# Shaping a nanobody against a Winkia ATP-binding protein

The target is an ATP-binding protein from Winkia, possibly a single domain of it. The site spans a helix face, neighbouring strands and loops, mixing acidic and hydrophobic side chains. Every structure and binding outcome here is computed rather than measured.

Target sequence: MKIKIGLRENSRELIVKTDLDAQALAQEISAAAKEARALVFEAEKQDTVILPATGIAYVQVVTEEPRKVGFGL

Starting nanobody: QVQLQESGGGLVQAGGSLRLSCATSTHISNINSMAWFRQAPGKEREFVAVLRLKTGITDYANSVKNRFTISRDNAKNTVYLQMNSLKPEDTAVYYCAAGNNTVMLTLAKDYDNWGQGTQVTVSS

Predicted starting complex, target first:
Amino acid sequence: MKIKIGLRENSRELIVKTDLDAQALAQEISAAAKEARALVFEAEKQDTVILPATGIAYVQVVTEEPRKVGFGL
Amino acid sequence: QVQLQESGGGLVQAGGSLRLSCATSTHISNINSMAWFRQAPGKEREFVAVLRLKTGITDYANSVKNRFTISRDNAKNTVYLQMNSLKPEDTAVYYCAAGNNTVMLTLAKDYDNWGQGTQVTVSS
């Protein structure tokens, strides 16, 4: 799953891949924020992202299109 | 499927220490996270500590921070929970869990590989 993370007081977004589904991610974010813990994302071929949960403004789940049709030929 | 076995539980007086062990059936290099949870009677399983085995990053529940330390011994395929300054509130069954997710997980529902648990009883 590809996500865009909006940061408090920062206009830039982080782009992160995760193998966690959207519902599980939402619950892990909520739990981490309640205790002021960090989220840690460690995907292969991706830099490790350590992110204070209280620094998150929003998370956007990127909907990947199903199989692309017809335009590369 | 990784098999996990906890040991080291027992009865201890308040202010005392215990070290829990979690032995794995596979080399821990094949595991992304090891975590400890605990369950007191009548309560849900709660997060205690997590270790990301690739990076060594750890985190703790606020209730145990600065008293408990998660660590590992790669040669023994074992993860430890050193519990210091124990309180009666720490009385619970302690479970180890293993996960291969790329995110550090702190909720019990996100783990599907569990040990059988070891009882820790802290007397006042």

Residues are numbered sequentially along each chain, not by an antibody scheme. Each mutant makes one swap in the best design so far and is compared with it.

## 1. Leu105 to Ser

What happens when Leu105, in the binder's CDR3 loop, becomes a small, polar serine?

Result: Predicted affinity falls sharply. Leucine packs against the target's Leu20 and Glu28, whereas the mutant has no reliable pose. Serine is probably too small to fill that space.

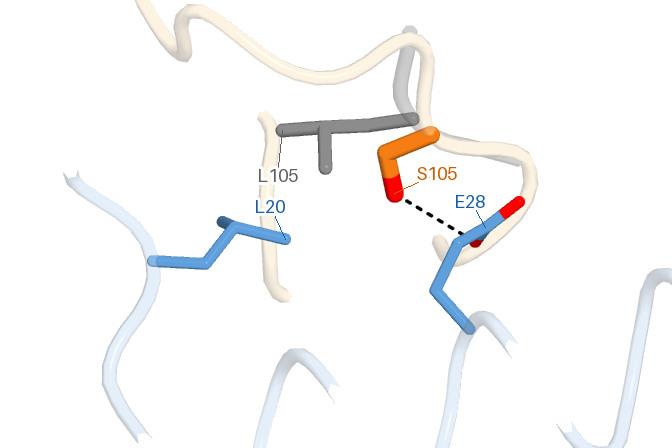
Leu105 to Ser near Leu20 and Glu28, with the old side chain gray, the new one orange and target residues blue. Here and below, any dashes link polar atoms that lie close in one sampled model; the text goes by what most predictions agree on, which may be fewer bonds.

## 2. Leu107 to Gln

How does glutamine fare in place of CDR3's Leu107?

Result: The predicted effect is strongly negative. Leucine lies against the target's helix at Gln27, Glu28 and Ala31, with a backbone hydrogen bond to Glu28. The mutant cannot be placed confidently, suggesting that this patch needs a hydrophobic partner.

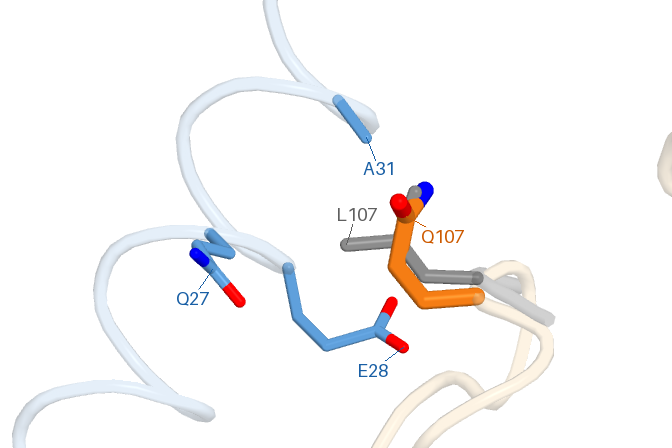
Leu107 to Gln near the target's Gln27, Glu28 and Ala31.

## 3. Ile57 to Thr

What if Ile57 in CDR2 becomes threonine, also branched but smaller and more polar?

Result: This swap is predicted to diminish binding greatly. Isoleucine rests on the target's strand residues Val40 and Ile50. With threonine no dependable complex emerges, plausibly because it covers these oily side chains poorly.

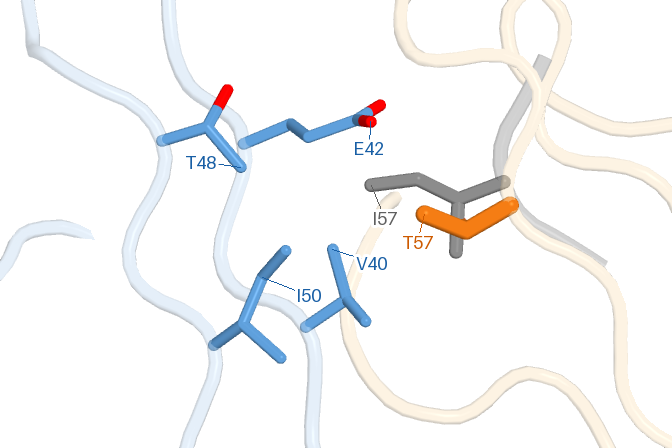
Ile57 to Thr near the target's Val40, Glu42, Thr48 and Ile50.

## 4. Thr102 to Ser

Does trimming CDR3's Thr102 to serine matter?

Result: Predicted affinity holds about steady, so threonine stays. Both residues hydrogen-bond to the target's Asp19 and pair backbones with Glu42. Serine gives up packing on those residues but adds a bond to Asp19's backbone. The methyl group seems dispensable.

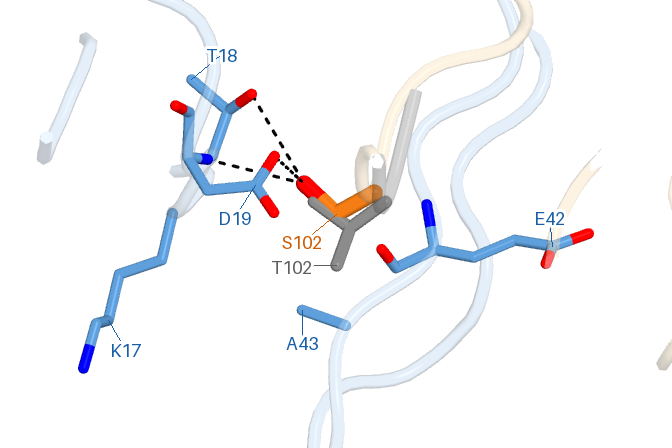
Thr102 to Ser near the target's Asp19, Glu42 and Ala43.

## 5. Asp110 to Glu

What comes of lengthening CDR3's Asp110 to glutamate?

Result: The predicted effect is neutral, and aspartate remains. Aspartate sits against the target's like-charged Glu28. Glutamate avoids that encounter but only grazes Leu20, Ala24 and Gln27, while the binder's Lys109 stops packing on Gln27. Any relief may be offset by the lost packing.

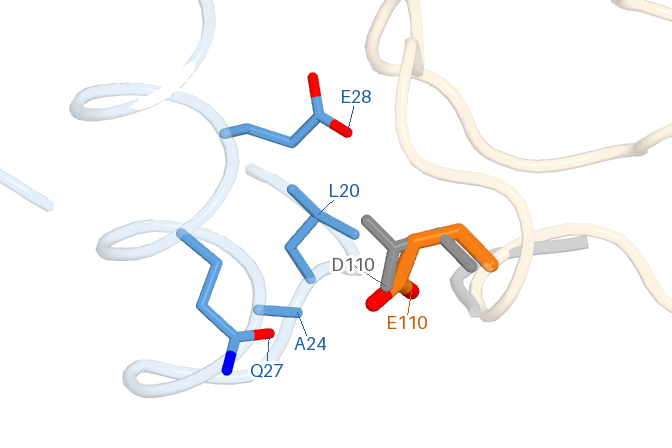
Asp110 to Glu near the target's Ala24, Gln27 and Glu28.

## 6. Asn101 to His

How does histidine do in place of CDR3's Asn101?

Result: Predicted affinity rises, making this mutant the best design so far. Asparagine hardly reaches the target's Asp19 and Leu20, while histidine packs against both. Its broader, polar ring probably suits a spot that is part acidic and part hydrophobic.

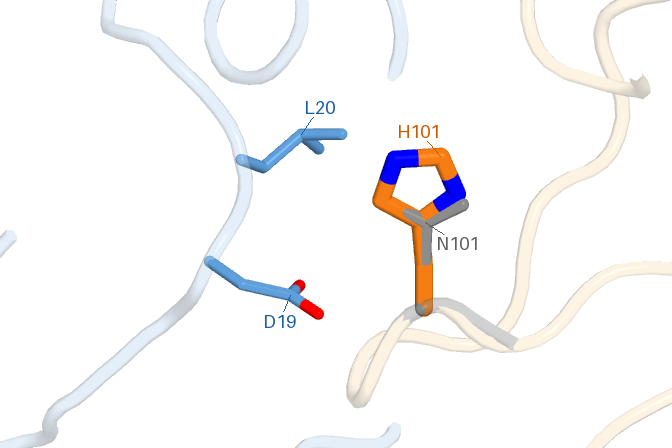
Asn101 to His near the target's Asp19 and Leu20.

## 7. Met104 to Lys

What follows when CDR3's Met104 becomes lysine?

Result: The predicted effect is severely negative. Methionine packs on the target's Val40 and pairs with its backbone, but the mutant's placement is uncertain. Lysine is similarly long and flexible, so its charge beside valine is the likely problem.

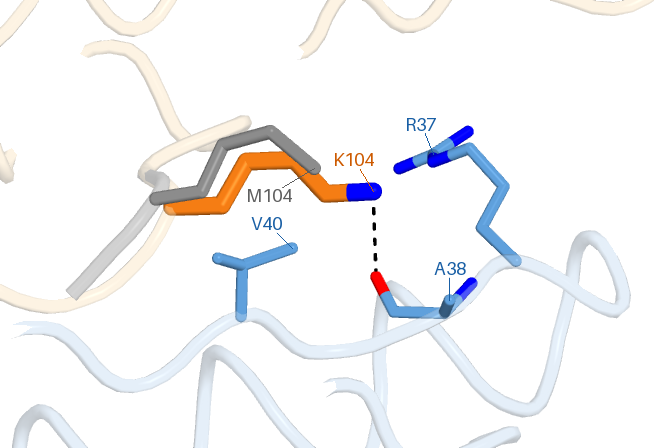
Met104 to Lys near the target's Arg37, Ala38 and Val40.

## 8. Thr102 to Ile

What if Thr102 becomes hydrophobic isoleucine?

Result: Predicted affinity falls. Isoleucine keeps the backbone bonds to the target's Asp19 and Glu42, and both it and the binder's Val103 gain packing on Thr18. However, the side-chain hydrogen bonding to Asp19 disappears. Since serine is tolerated, a polar group appears to matter more here than bulk.

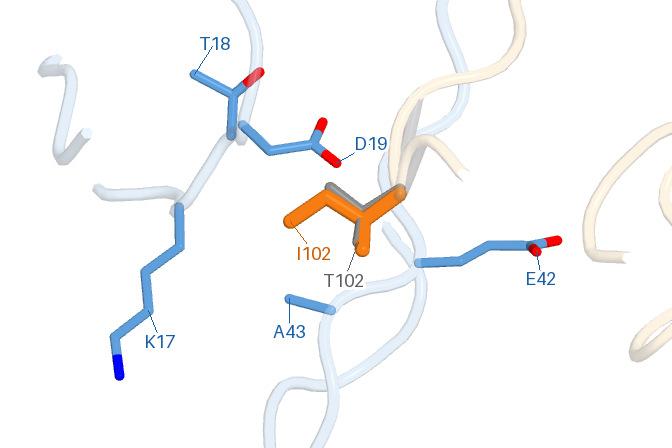
Thr102 to Ile near the target's Thr18, Asp19 and Glu42.

## 9. Thr106 to Ile

How does the same swap play out at CDR3's Thr106?

Result: Predicted binding barely changes, so threonine is kept. Its side-chain hydrogen bonds to the target's Glu28 and Arg37 give way to packing on Ala31 and Ala32, while the backbone bond to Glu28 survives. The binder's Tyr60 gains a backbone bond to Arg37, and its Asn62 loses a bond to Glu35. These exchanges seem to balance.

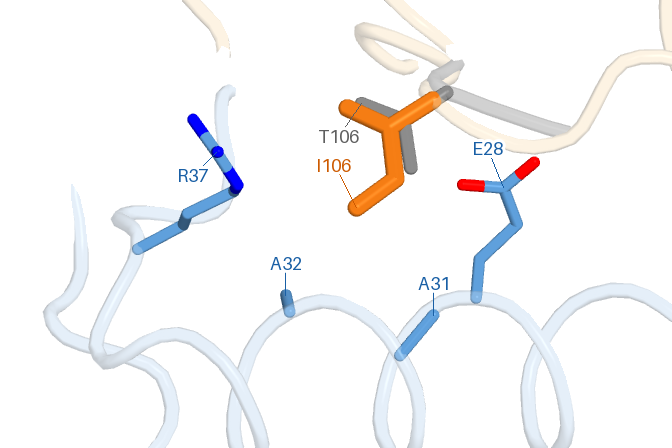
Thr106 to Ile near the target's Glu28, Ala31, Ala32 and Arg37.

## 10. Leu105 to Phe

What does a larger, aromatic residue do in place of Leu105?

Result: Phenylalanine is predicted to diminish binding sharply. It packs on the target's Leu20 and Glu28 just as leucine does, so the contacts do not explain the drop. Taken with serine, it hints at a need for leucine's particular size and shape.

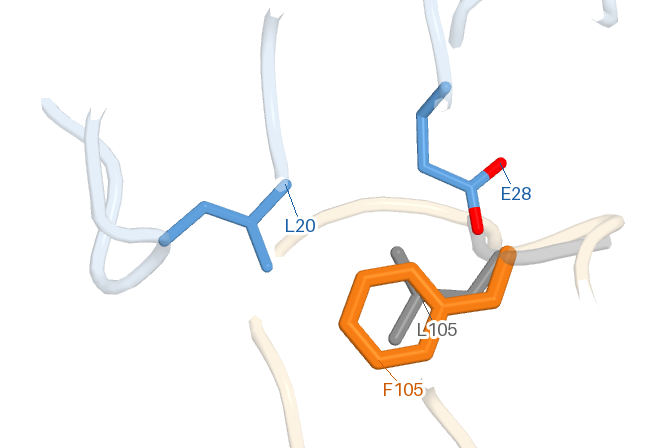
Leu105 to Phe near the target's Leu20 and Glu28.

## 11. Arg52 to Leu

What happens when CDR2's Arg52 becomes leucine?

Result: The predicted effect is negative. Arginine forms a salt bridge with the target's Glu42, whereas leucine only packs on Glu42 and Val40. A new hydrogen bond from the binder's Asn62 to Glu35 apparently cannot make up for the lost charge pair.

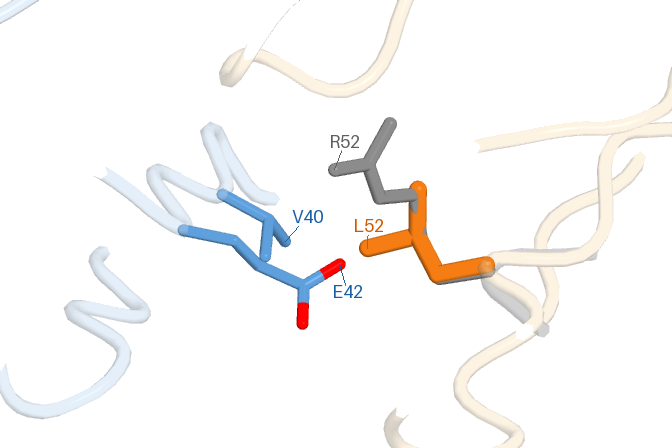
Arg52 to Leu near the target's Val40 and Glu42.

## 12. Asp110 to His

How does histidine compare with Asp110?

Result: It is predicted to boost binding, and His110 joins His101 in the best design so far. Aspartate puts a negative charge near the target's Glu28. Histidine instead hydrogen-bonds to Gln27 and Glu28 and packs on Ala24 and Glu28. Given glutamate's neutral outcome, these new contacts probably count for more than merely escaping repulsion.

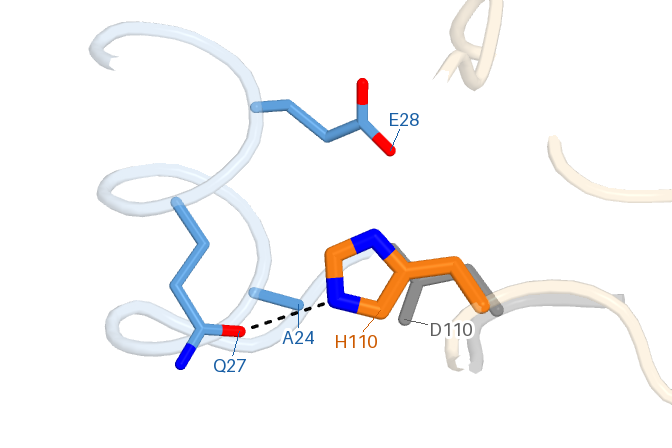
Asp110 to His near the target's Ala24, Gln27 and Glu28.

## 13. Leu107 to Arg

What if Leu107 becomes positively charged arginine?

Result: Predicted affinity falls steeply. Leucine's fit against the target's Gln27, Glu28 and Ala31 is replaced by no trustworthy pose. As with glutamine, a polar end seems unable to substitute for hydrophobic packing, even with an acidic residue nearby.

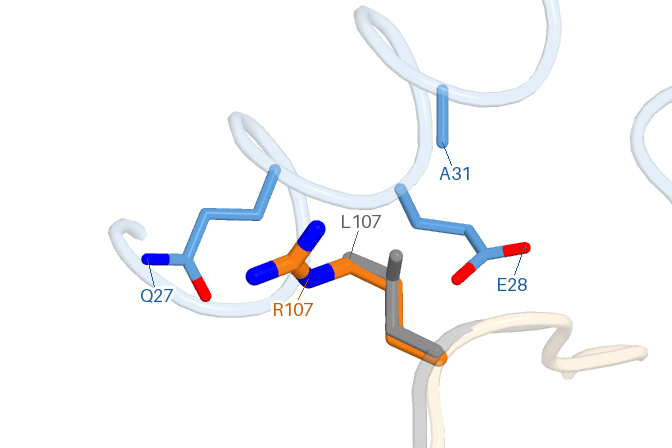
Leu107 to Arg near the target's Gln27, Glu28 and Ala31.

## 14. His110 to Tyr

What changes when His110 becomes tyrosine?

Result: This swap is predicted to diminish binding. Tyrosine still reaches the target's Ala24 and Gln27 but loses Glu28. The binder's Leu107 also lets go of Glu28, although Thr106 now packs there, and His101 loses a hydrogen bond to Asp19. The larger ring may displace the loop.

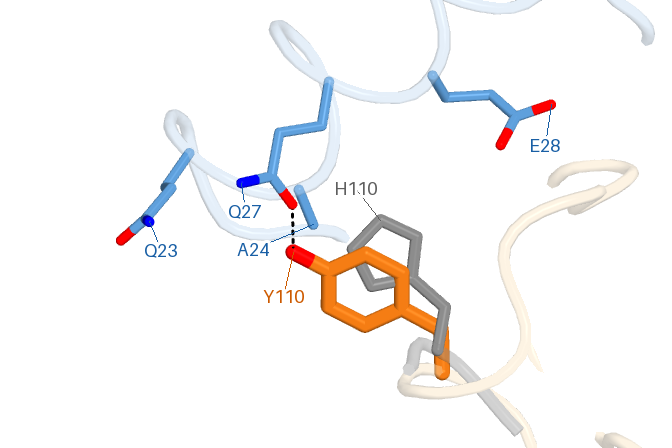
His110 to Tyr near the target's Ala24, Gln27 and Glu28.

## 15. Asp59 to Glu

Does extending CDR2's Asp59 to glutamate make a difference?

Result: Predicted affinity is essentially unchanged, and aspartate stays. Both acids pack on the target's Arg37. Glutamate adds a hydrogen bond to the backbone of Ala38, a reminder that an extra contact need not bring a gain.

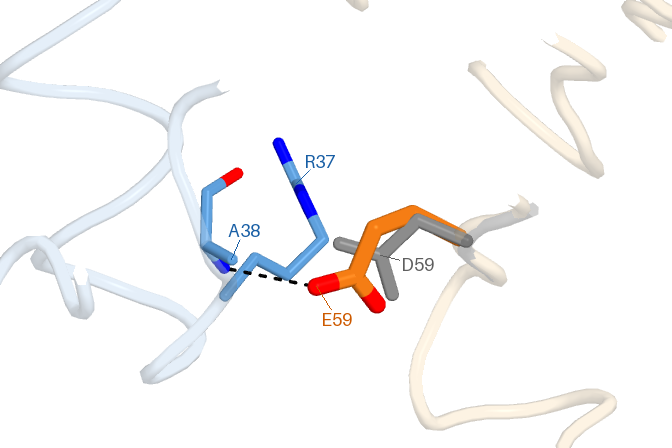
Asp59 to Glu near the target's Arg37 and Ala38.

## 16. Thr102 to Asp

How does negatively charged aspartate fare in place of Thr102?

Result: The predicted effect is positive, and Asp102 is carried forward in the best design so far. It keeps the backbone bonds to the target's Asp19 and Glu42, packs on Thr18, and hydrogen-bonds to Thr18 and Asp19's backbone. This snug polar fit seems to outweigh both Asp19's like charge and some lost contact between the binder's Asn62 and Glu35.

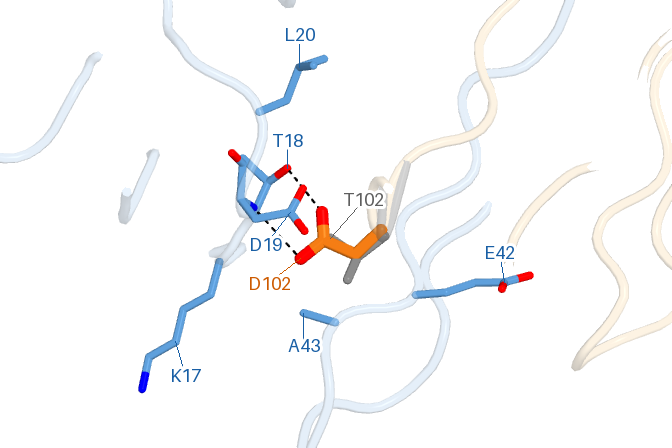
Thr102 to Asp near the target's Thr18, Asp19 and Glu42.

## 17. Leu105 to Arg

What does arginine bring in place of Leu105?

Result: Predicted affinity falls a long way. Arginine still packs on the target's Leu20 and Glu28 and adds a salt bridge to Asp19, while the binder's Asn62 regains contact with Glu35. But His101 loses its hold on Asp19 and Leu20. Arginine may crowd out its neighbour, again suggesting a space fitted to leucine.

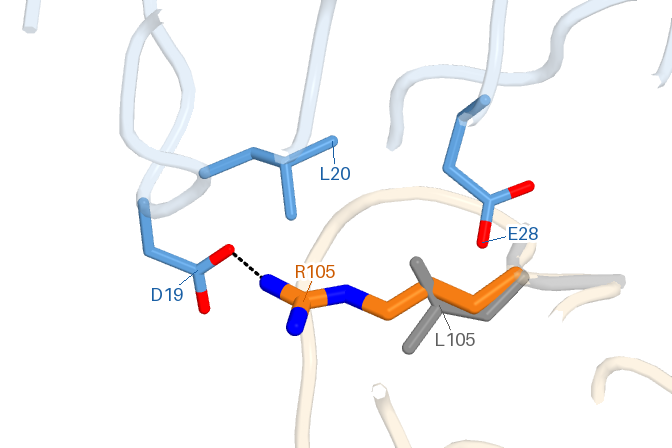
Leu105 to Arg near the target's Asp19, Leu20 and Glu28.

## What this target wants

The best design overall combines Asn101 to His, Thr102 to Asp and Asp110 to His. It is predicted to bind far better than the starting nanobody, with a confidently modelled interface.

Final nanobody: QVQLQESGGGLVQAGGSLRLSCATSTHISNINSMAWFRQAPGKEREFVAVLRLKTGITDYANSVKNRFTISRDNAKNTVYLQMNSLKPEDTAVYYCAAGNHDVMLTLAKHYDNWGQGTQVTVSS

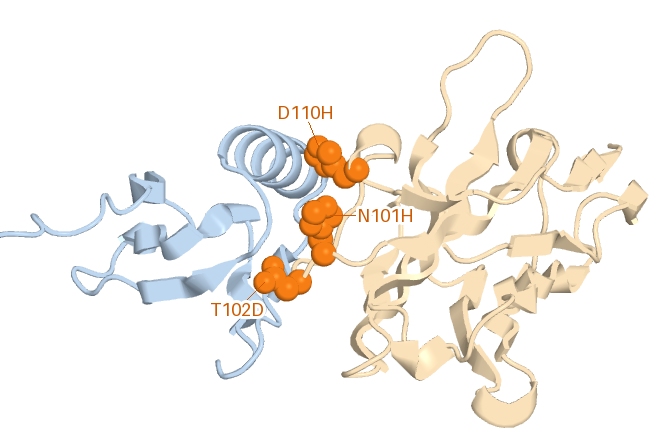
The whole final complex, with the target pale blue, the binder pale orange and the swapped side chains as orange spheres.

The predictions favor a hydrophobic core on the binder: Ile57 and Met104 over the target's Val40, Leu105 against Leu20 and Glu28, and Leu107 on the helix at Ala31. Backbone pairing of binder residues 102 and 104 with the target's Glu42 and Val40 runs alongside it.

Around that core, they favor well-placed polar groups: Arg52 opposite the target's Glu42, His101 at Asp19 and Leu20, Asp102 at Thr18 and Asp19, and His110 at Gln27 and Glu28. Binder position 59 accepts either acid, and 106 accepts threonine or isoleucine.

They argue against polar or charged swaps in the core, even for a salt bridge, and against phenylalanine at 105, tyrosine at 110, or hydrophobic replacements at 52 and 102.